Q: Which surface of the target, a bacterial type 2 mannose-6-phosphate isomerase, does this nanobody cover?

The target sequence is: MPKIENKPWGTFENILDETYCKVKRIIIKPGERPSYQYHYKRSEHWIIVSGSAKVTLEGEEKEFSVGDYIYIPLKAKHRVENIGKNDLIFIEIQTGQYFGEDDIVRVSNDYV

The starting nanobody is: QVQLVESGGGLVQAGGSLRLSCAASGSISSKFNMGWYRQAPGKQRELVAVILSSGIIDYADSVEGRSTISSDNAKNTVYLQLSSLKPEDTAVYYCNALKFPGDDSDPEYDYWGQGTQVTVSS

The predicted pose of the binder on its target:
């Protein structure tokens, strides 16, 4: 699965796509952020591997740096923002019942 | 490519009801998450209601219990029934279709209508 998806805020690439998990490498450009969103059928586990992040989880904002772990539960509203001057890179491991890209509710989005 | 046309907005007194319609130019039953968003002056566009392609339905907290989203796939139309309307519900309401790559390898894409104005007077 070597397909890179280009987004206004950066890119993601599926590294592993199996029935038991999906793994993405996500790259977010300085100052950008994906939609504020949640999923019904999956949880997400994030490891920051480069850069600095501000993560909003159910309205609560926290900052994270390289090596930090973030857990996103089922149905939890979440957003990550690159608050640094270089690319933010994190690894996302998805666990749960279903990993299709259609399992998404976007609460708000900067890029309409 | 799909085009979305909203209708059914207007001026209504507080406590009233409106049904918004979103007509799509193509089939919406299996390829799209369909949703309604609204944008009040000076605010960001925010979720009102969504039907996922899986059939899961959800609502923003601000309208839960006062709204119903539904679809008529034969007519390629999505509806939003709003009731017990409040002045705070005044906004332009937009229909959204979020397409996913599926088997055709097309990238993810958002389609938006032009919006329909809802104004709730006190």
């Amino acid at each position: 699965m070597p397909k890179i998806e280009n987004k206004p805020w950066g890119t993601f690439e599926n590294i592993l796509d199996e029935t038991y998990c999906k793994v993405k490498r996500i790259i977010i450009k300085p100052g950008e952020r994906p939609s504020y969103q949640y999923h019904y059928k999956r949880s997400e586990h994030w490891i920051i591997v480069s850069g600095s992040a501000k993560v909003t989880l159910e309205g609560e904002e926290k900052e994270f740096s390289v090596g930090d772990y973030i857990y996103i539960p089922l149905k939890a509203k979440h957003r990550v923002e690159n608050i640094g001057k270089n690319d933010l890179i994190f690894i996302e491991i998805q666990t749960g019942q279903y990993f299709g890209e259609d399992d998404i509710v976007r609460v708000s989005n900067d890029y309409v | 490519q799909v085009q979305l046309v909203e209708s059914g907005g207007g001026l209504v007194q507080a406590g009233g009801s409106l049904r918004l319609s979103c007509a799509a130019s193509g089939s919406i039953s299996s390829k799209f998450n369909m949703g309604w968003y609204r944008q009040a002056p000076g605010k960001q566009r925010e979720l009102v209601a969504v039907i996922l392609s899986s059939g899961i339905i959800d609502y923003a907290d601000s309208v839960e219990g006062r709204s119903t989203i539904s679809s008529d796939n034969a007519k390629n139309t999505v509806y939003l029934q709003l009731s017990s309307l409040k002045p705070e519900d005044t906004a332009v309401y937009y229909c959204n279709a979020l397409k996913f790559p599926g088997d055709d390898s097309d990238p993810e894409y958002d389609y938006w209508g032009q919006g329909t104005q809802v104004t709730v007077s006190s």

A: It covers the target's strand from Val105 to Ser108, the acidic loop before it, and nearby Tyr38, Tyr40 and Lys7. Binder Asn33, Tyr37 and Leu47 hydrogen-bond to the backbone of that loop and strand. Numbering is sequential along each chain, with no antibody scheme. All structures and binding effects here are computed rather than measured, and may be mistaken.

Q: What is the verdict on Asp58Tyr with Asp110Tyr: tighter, looser or the same?

A: Far looser, by prediction. Binder Asp58 hydrogen-bonds to target Tyr38 and Tyr40, whereas Tyr58 rests against target Tyr40 and Lys41 and bonds to target Asp103. Binder Tyr110 touches target Arg106 but cannot keep the aspartate's salt bridge. The nanobody shifts, and its Leu47 loses a backbone bond to target Val107. The starting design remains the parent, the best so far.

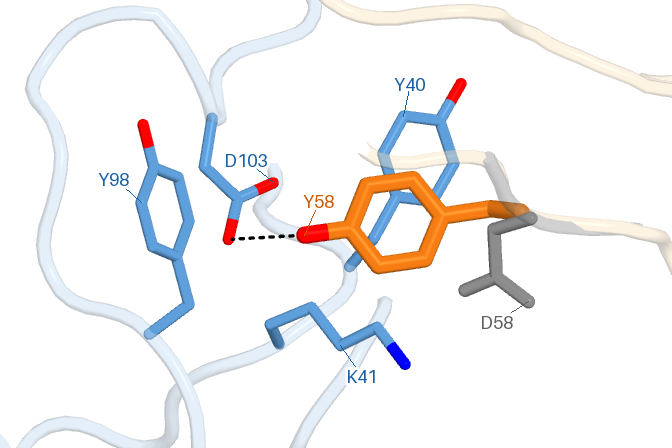
Asp58Tyr is shown near target Tyr40, Lys41 and Asp103, with the old side chain gray, the new one orange and target residues blue. These views use one predicted model apiece and draw its polar contacts as dashes; a bond that most other predictions lack is treated as absent in the text.

Q: Should Asn33Leu with Leu52Tyr bind worse than the parent?

A: Yes, it should bind far worse. In the parent, Asn33 bonds to the backbone of target Asp102 and Ile104, and Leu52 lies against target Val105. A leucine side chain cannot make those hydrogen bonds, which may matter, but this candidate has no reliable placement to inspect.

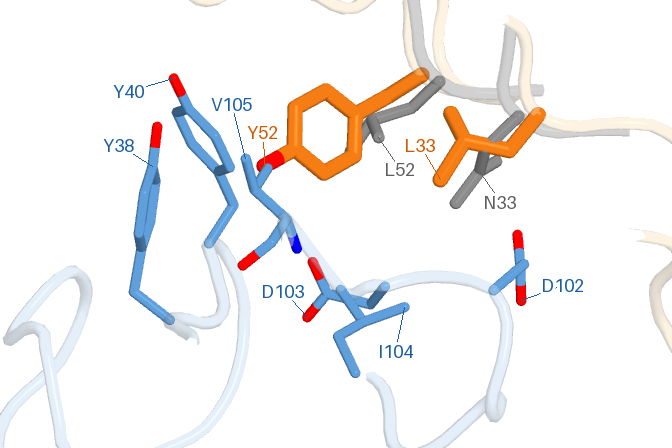
Asn33Leu and Leu52Tyr are overlaid on the parent's pose near target Asp102, Ile104 and Val105.

Q: Is Leu52Trp with Asp110Glu tolerated without loss of affinity?

A: No, a large loss is predicted. Binder Trp52 trades leucine's contact with target Val105 for target Tyr40 and Asp102 through Ile104, while binder Glu110 only grazes the former salt-bridge partner, target Arg106. The nanobody moves, perhaps to accommodate the bulky ring, and loses bonds to the target's backbone at Ile104, Arg106 and Val107.

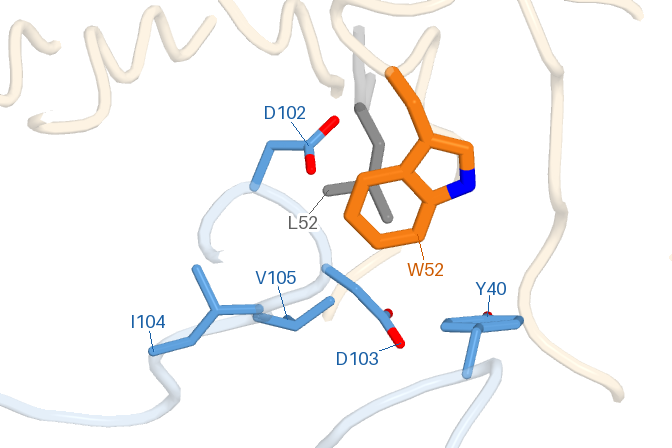
Leu52Trp is shown with target Tyr40 and Asp102 through Val105.

Q: Does Val50Ile with Ser53Arg outperform the parent?

A: Yes, it is predicted to, and it becomes the new parent. Both substitutions lie in the binder's CDR2 loop. Ile50 keeps valine's contact with target Val105 using a larger hydrophobic side chain. Arg53 replaces serine's hydrogen bond to target Asp102 with packing and a salt bridge. Positive charge plausibly suits this acidic loop, though either substitution could supply the gain.

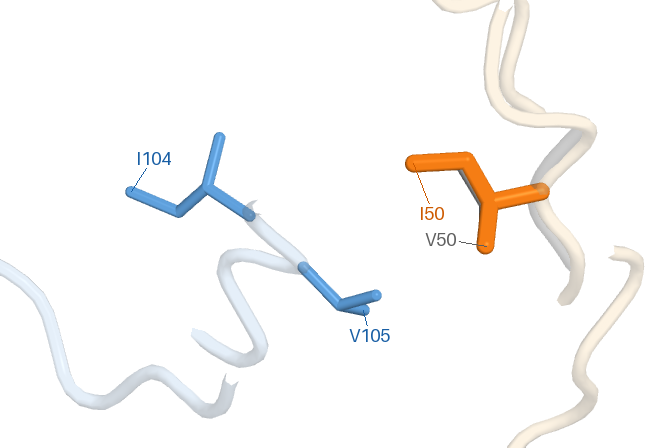
Val50Ile is shown with target Ile104 and Val105.

Q: Is binding tighter, looser or unchanged with Leu52Asn and Ser105Trp?

A: Much looser, as modelled. The parent's Leu52 now only brushes target Tyr40 and Asp102 through Val105, and its Ser105, in CDR3, has no lasting contact. The candidate finds no dependable pose, so contacts cannot tell us whether the polar amide or the large ring is responsible.

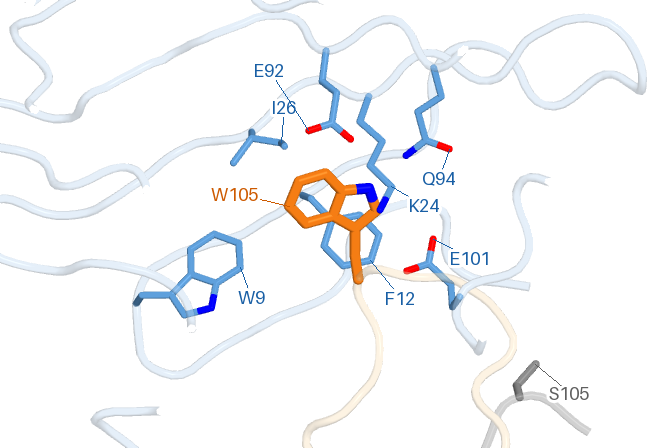
Ser105Trp is overlaid on the parent's pose near target Trp9, Phe12 and Glu101.

Q: Would you expect Ser105Phe with Glu108Lys to bind worse than the parent?

A: Yes, worse binding is expected. Binder Glu108 forms salt bridges with target Lys7 and Arg106. Lysine loses both, and is probably repelled by those like charges. Binder Phe105 finds no stable partner, and binder Phe100 loses contact with target Ile104.

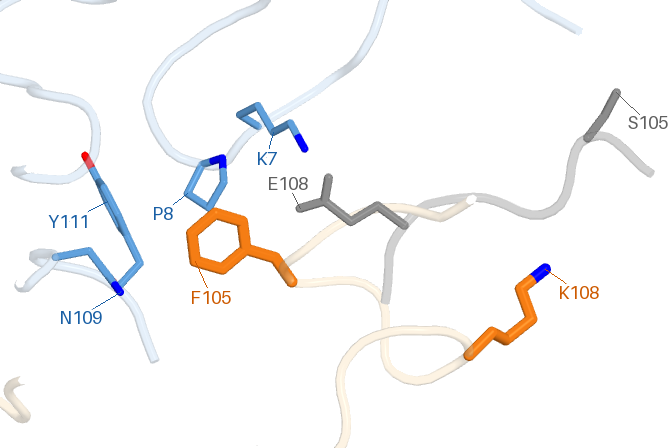
Ser105Phe and Glu108Lys are shown with target Lys7, Pro8, Asn109 and Tyr111.

Q: Can the binder take Leu52Glu and Asp58Asn without losing affinity?

A: No, predicted affinity falls sharply. Glu52 would put negative charge near target Asp102 and Asp103, and Asn58 alters the group that bonds to target Tyr38 and Tyr40. Repulsion is a reasonable guess, but the placement is too uncertain to confirm it.

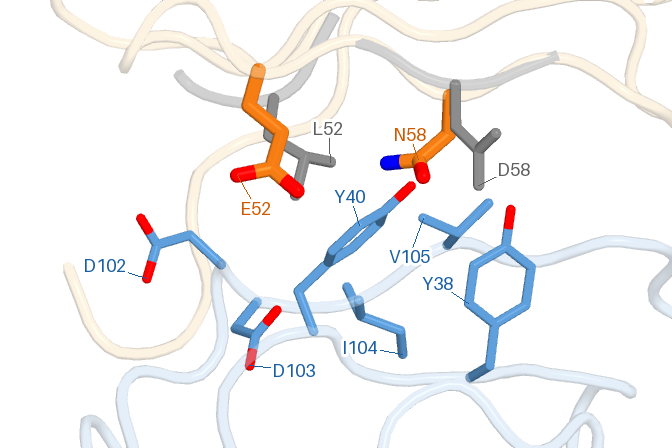
Leu52Glu and Asp58Asn are overlaid on the parent's pose near target Tyr38, Tyr40, Asp102 and Asp103.

Q: Does Asn33Arg with Ile56Arg beat the parent at binding?

A: No, it is predicted to fall far short. The parent's Asn33, in CDR1, bonds to the backbone of target Asp102, and its Ile56 leans on target Tyr40. With two arginines no convincing pose emerges, suggesting that positive charge near the acidic loop is not enough by itself.

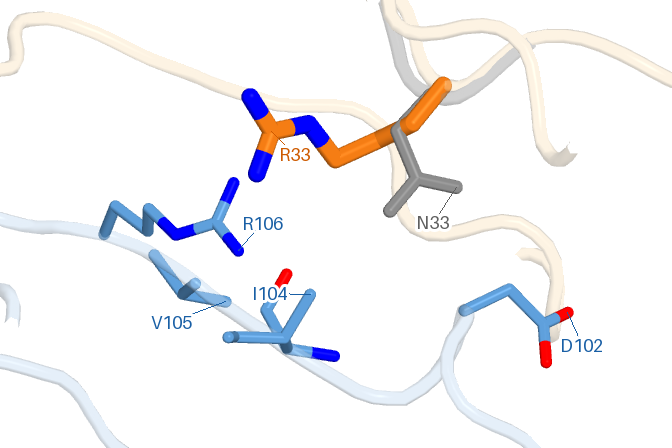
Asn33Arg is overlaid on the parent's pose near target Asp102, Ile104 and Arg106.

Q: How do you call Ile50Val with Leu98Phe: tighter, looser or the same?

A: Far looser in the prediction, with no trustworthy pose. Valine already sits against target Val105 in the starting design, so suspicion falls on Phe98 in CDR3. The parent's leucine only skims target Ile104 and Arg106, and a rigid ring may not fit there.

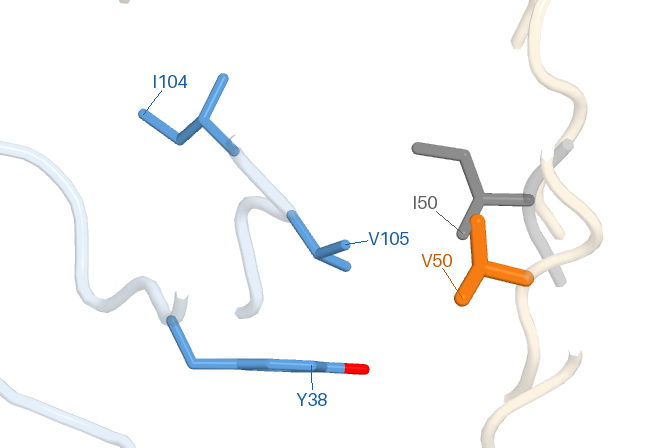
Ile50Val is shown with target Tyr38, Ile104 and Val105.

Q: Should Ile57Phe with Gly102Tyr weaken binding?

A: Yes, it is predicted to. Binder position 57 hardly reaches target Tyr40 with either side chain, and binder Tyr102 just brushes target Lys7, where glycine has no regular contact. The rings add little, while binder Phe100 slips off target Ile104.

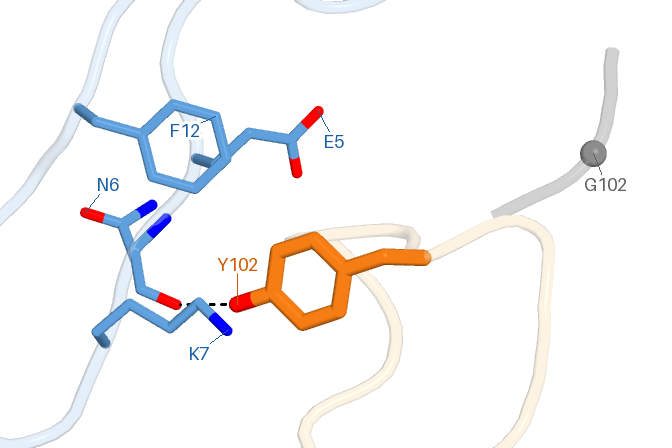
Gly102Tyr is shown with target Glu5, Asn6, Lys7 and Phe12.

Q: Is affinity preserved with Arg53Ile and Leu98Tyr?

A: No, the computed loss is large. Binder Tyr98 gains a bond to the backbone of target Ile104, but Ile53 gives up the salt bridge to target Asp102, which binder Phe100 also leaves. Target Arg106 switches its salt bridge from binder Glu108 to binder Asp110. The gains apparently cannot repay the lost hold on the acidic loop.

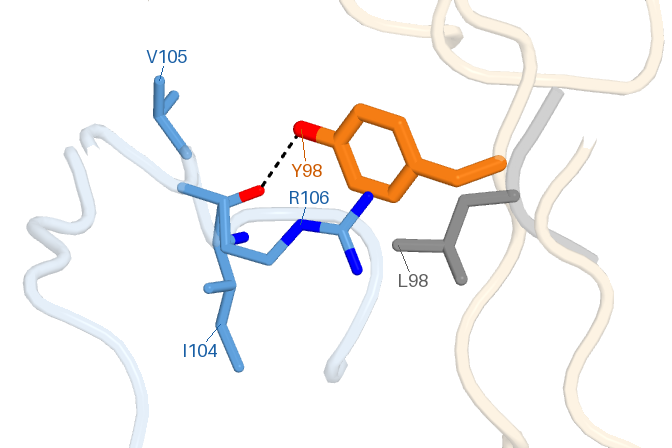
Leu98Tyr is shown with target Ile104, Val105 and Arg106.

Q: Does Arg53Ala with Phe100Tyr bind better than the parent?

A: No, it is modelled as far weaker. Alanine is too short and uncharged to pair with target Asp102. The parent's Phe100 lies across target Glu101, Asp102 and Ile104, whereas Tyr100 keeps only Asp102, and the nanobody shifts. Both substitutions reduce contact with the same loop, so either may contribute.

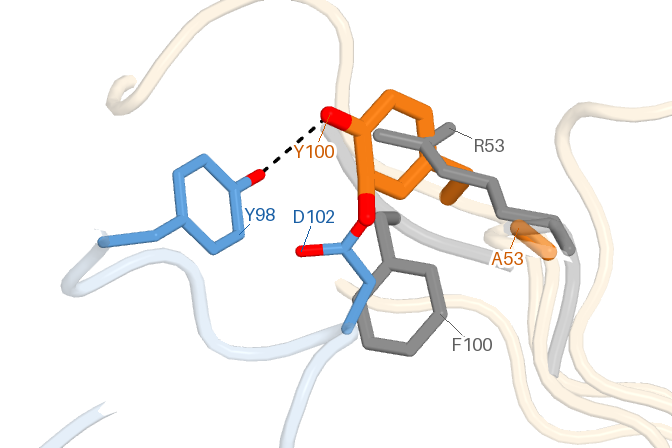
Arg53Ala and Phe100Tyr are shown with target Tyr98 and Asp102.

Q: Tighter, looser or the same for Arg53Ser with Glu108Asp?

A: Looser, by prediction. Binder Ser53 returns to a hydrogen bond with target Asp102. The shorter Asp108 keeps the salt bridge to target Lys7 but loses target Arg106, which pairs with binder Asp110 instead. These replacement contacts may cushion the loss.

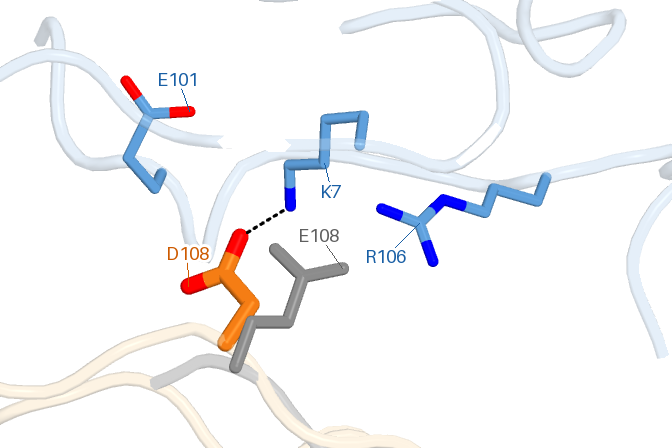
Glu108Asp is shown with target Lys7, Glu101 and Arg106.

Q: Is Ile57Arg with Ser105Thr likely to bind worse than the parent?

A: Yes, the prediction is worse. Binder position 57 still only grazes target Tyr40, and binder position 105 still lacks a consistent partner. Binder Leu52 even gains packing against target Tyr40, so the contacts do not explain this result.

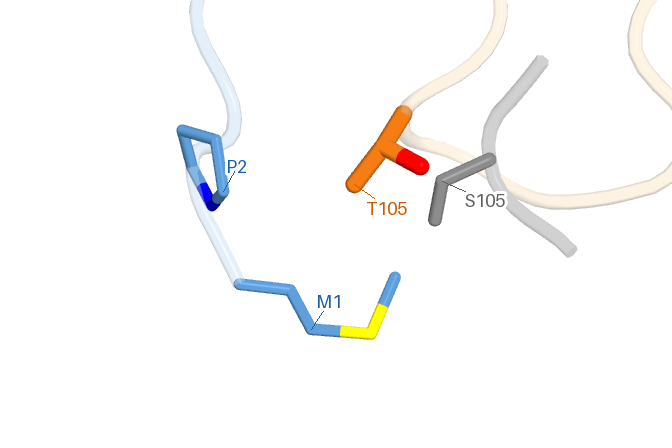
Ser105Thr is shown with target Met1 and Pro2.

Q: Does the binder tolerate Asp58Ser with Asp103Glu?

A: Yes, and predicted affinity even improves, making this candidate the parent. Binder Ser58 keeps the hydrogen bonds to target Tyr38 and Tyr40 and now packs against Tyr38 as well as Tyr40. Binder Leu47 gains contact with target Val105. Binder position 103 has no persistent contact before or after, so a closer fit around the small serine seems likelier, though neither substitution is tested alone.

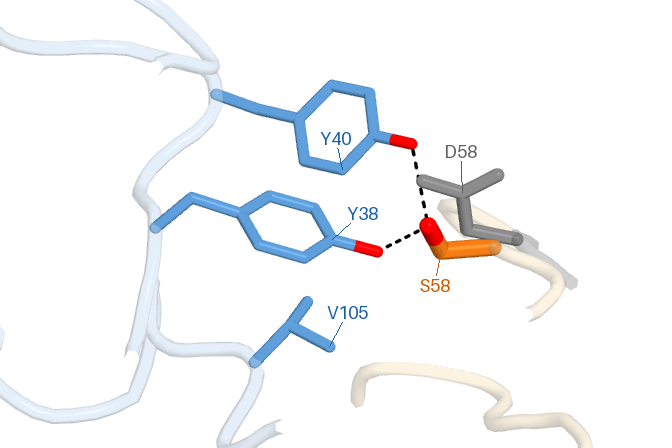
Asp58Ser is shown with target Tyr38, Tyr40 and Val105.

Q: Does Arg53Ser with Ser58Asp outperform this parent?

A: No, it is predicted to underperform by a wide margin. Both restored residues still hydrogen-bond, but the salt bridge to target Asp102 and the packing against target Tyr38 disappear. Binder Leu47 also leaves target Val105, and binder Asp61 loses its salt bridge to target Lys77. Hydrogen bonds alone seem unable to match the parent's fit.

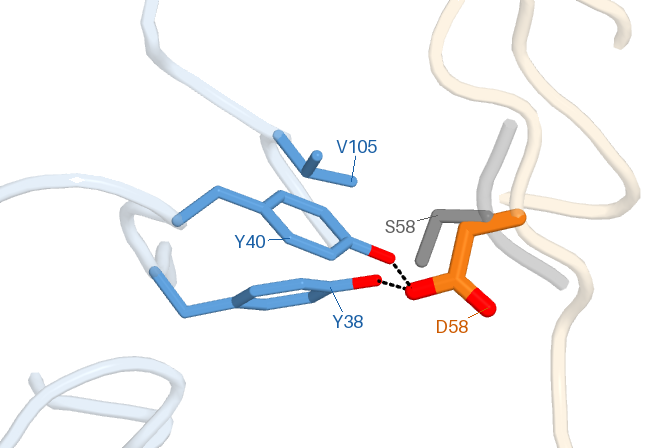
Ser58Asp is shown with target Tyr38, Tyr40 and Val105.

Q: What is your verdict on Asn33Tyr with Ile50Leu?

A: Far looser binding is predicted, with no settled pose. Tyrosine replaces the compact amide that bonds to the backbone of target Asp102, while leucine changes the branching beside target Val105. Every replacement of binder Asn33 so far accompanies an uncertain pose, which hints at its importance without clearing Leu50.

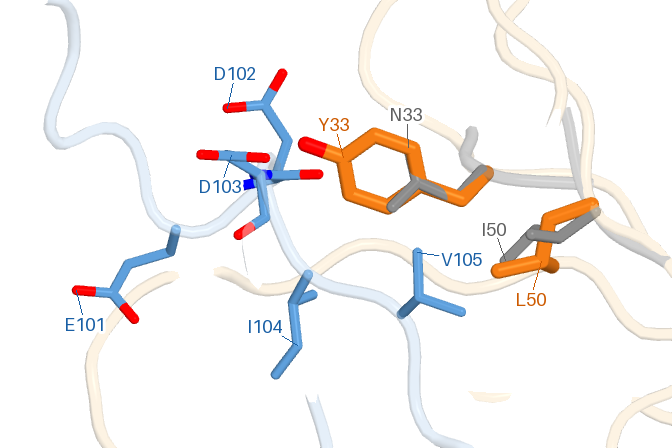
Asn33Tyr and Ile50Leu are overlaid on the parent's pose near target Glu101 through Val105.

Q: Should Phe100His with Glu108Asp bind less well than the parent?

A: Yes, far less well, as computed. Binder His100 keeps target Glu101 and Asp102 but loses Ile104, perhaps because a smaller, polar ring suits that hydrophobic residue poorly. Binder Asp108 scarcely reaches target Lys7 and Arg106, so both salt bridges go too.

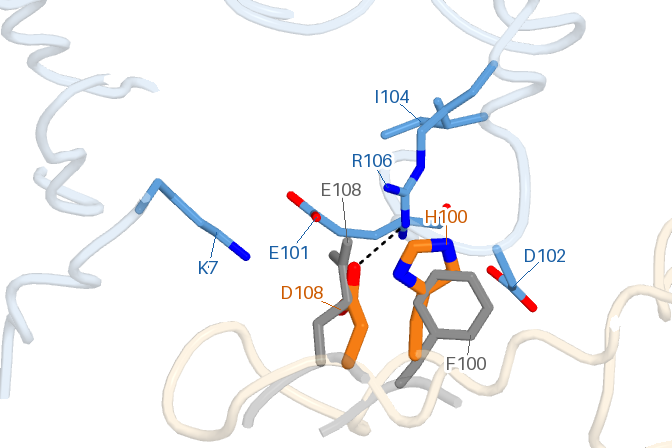
Phe100His and Glu108Asp are shown with target Lys7, Glu101, Asp102, Ile104 and Arg106.

Q: Is Arg53Gly with Leu98Phe tolerated without loss of affinity?

A: No, a steep drop is predicted. Glycine removes the side chain that pairs with target Asp102, and phenylalanine may crowd target Ile104 and Arg106. Without a credible pose, the cause remains uncertain.

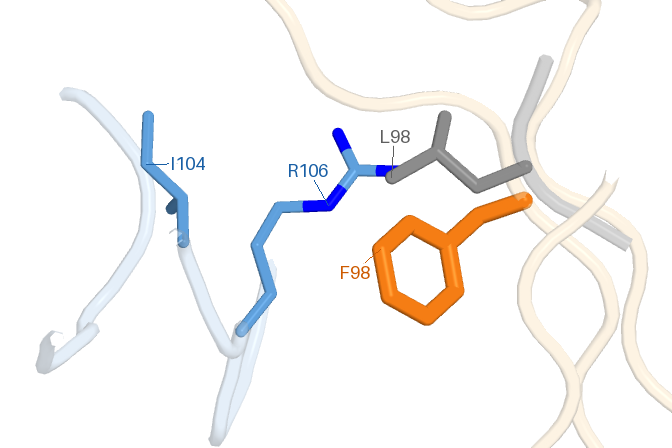
Leu98Phe is shown with target Ile104 and Arg106.

Q: Which design comes out best overall?

A: The one carrying Val50Ile, Ser53Arg, Asp58Ser and Asp103Glu. It is predicted to bind far better than the start, with a confidently modelled interface.

Its sequence is: QVQLVESGGGLVQAGGSLRLSCAASGSISSKFNMGWYRQAPGKQRELVAIILRSGIISYADSVEGRSTISSDNAKNTVYLQLSSLKPEDTAVYYCNALKFPGEDSDPEYDYWGQGTQVTVSS

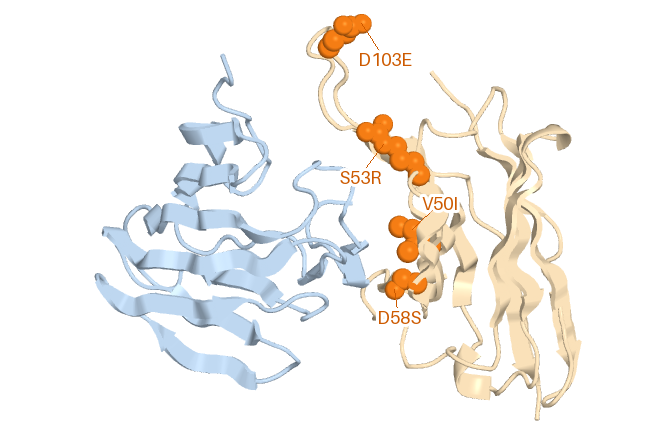
The whole complex shows the target in pale blue and the binder in pale orange, with side chains that differ from the start as orange spheres.

Q: What does this target want from a binder?

A: At the target's acidic loop, the predictions favor a compact amide at binder position 33 for the Asp102 backbone, arginine at 53 for that residue's charge, and phenylalanine at 100 across Glu101, Asp102 and Ile104. Along the strand, they favor aliphatic binder residues Leu47, Ile50 and Leu52 around target Val105, with binder Tyr37 and Leu47 bonding to the target's backbone.

They also favor a small hydrogen-bonding serine at binder 58 beside target Tyr38 and Tyr40, with binder Ile56 against the latter, and a glutamate at binder 108 long enough to reach both target Lys7 and Arg106. From the nanobody's framework, Gln44 bonds to target Asn109 and Asp110, and Asp61 pairs with target Lys77.

The predictions discourage replacing binder Asn33, Leu52, Arg53 or Phe100, putting aromatic rings at 58 or 98, and shortening Glu108 or reversing its charge. Because every candidate carries two substitutions, these preferences for single positions remain inferences.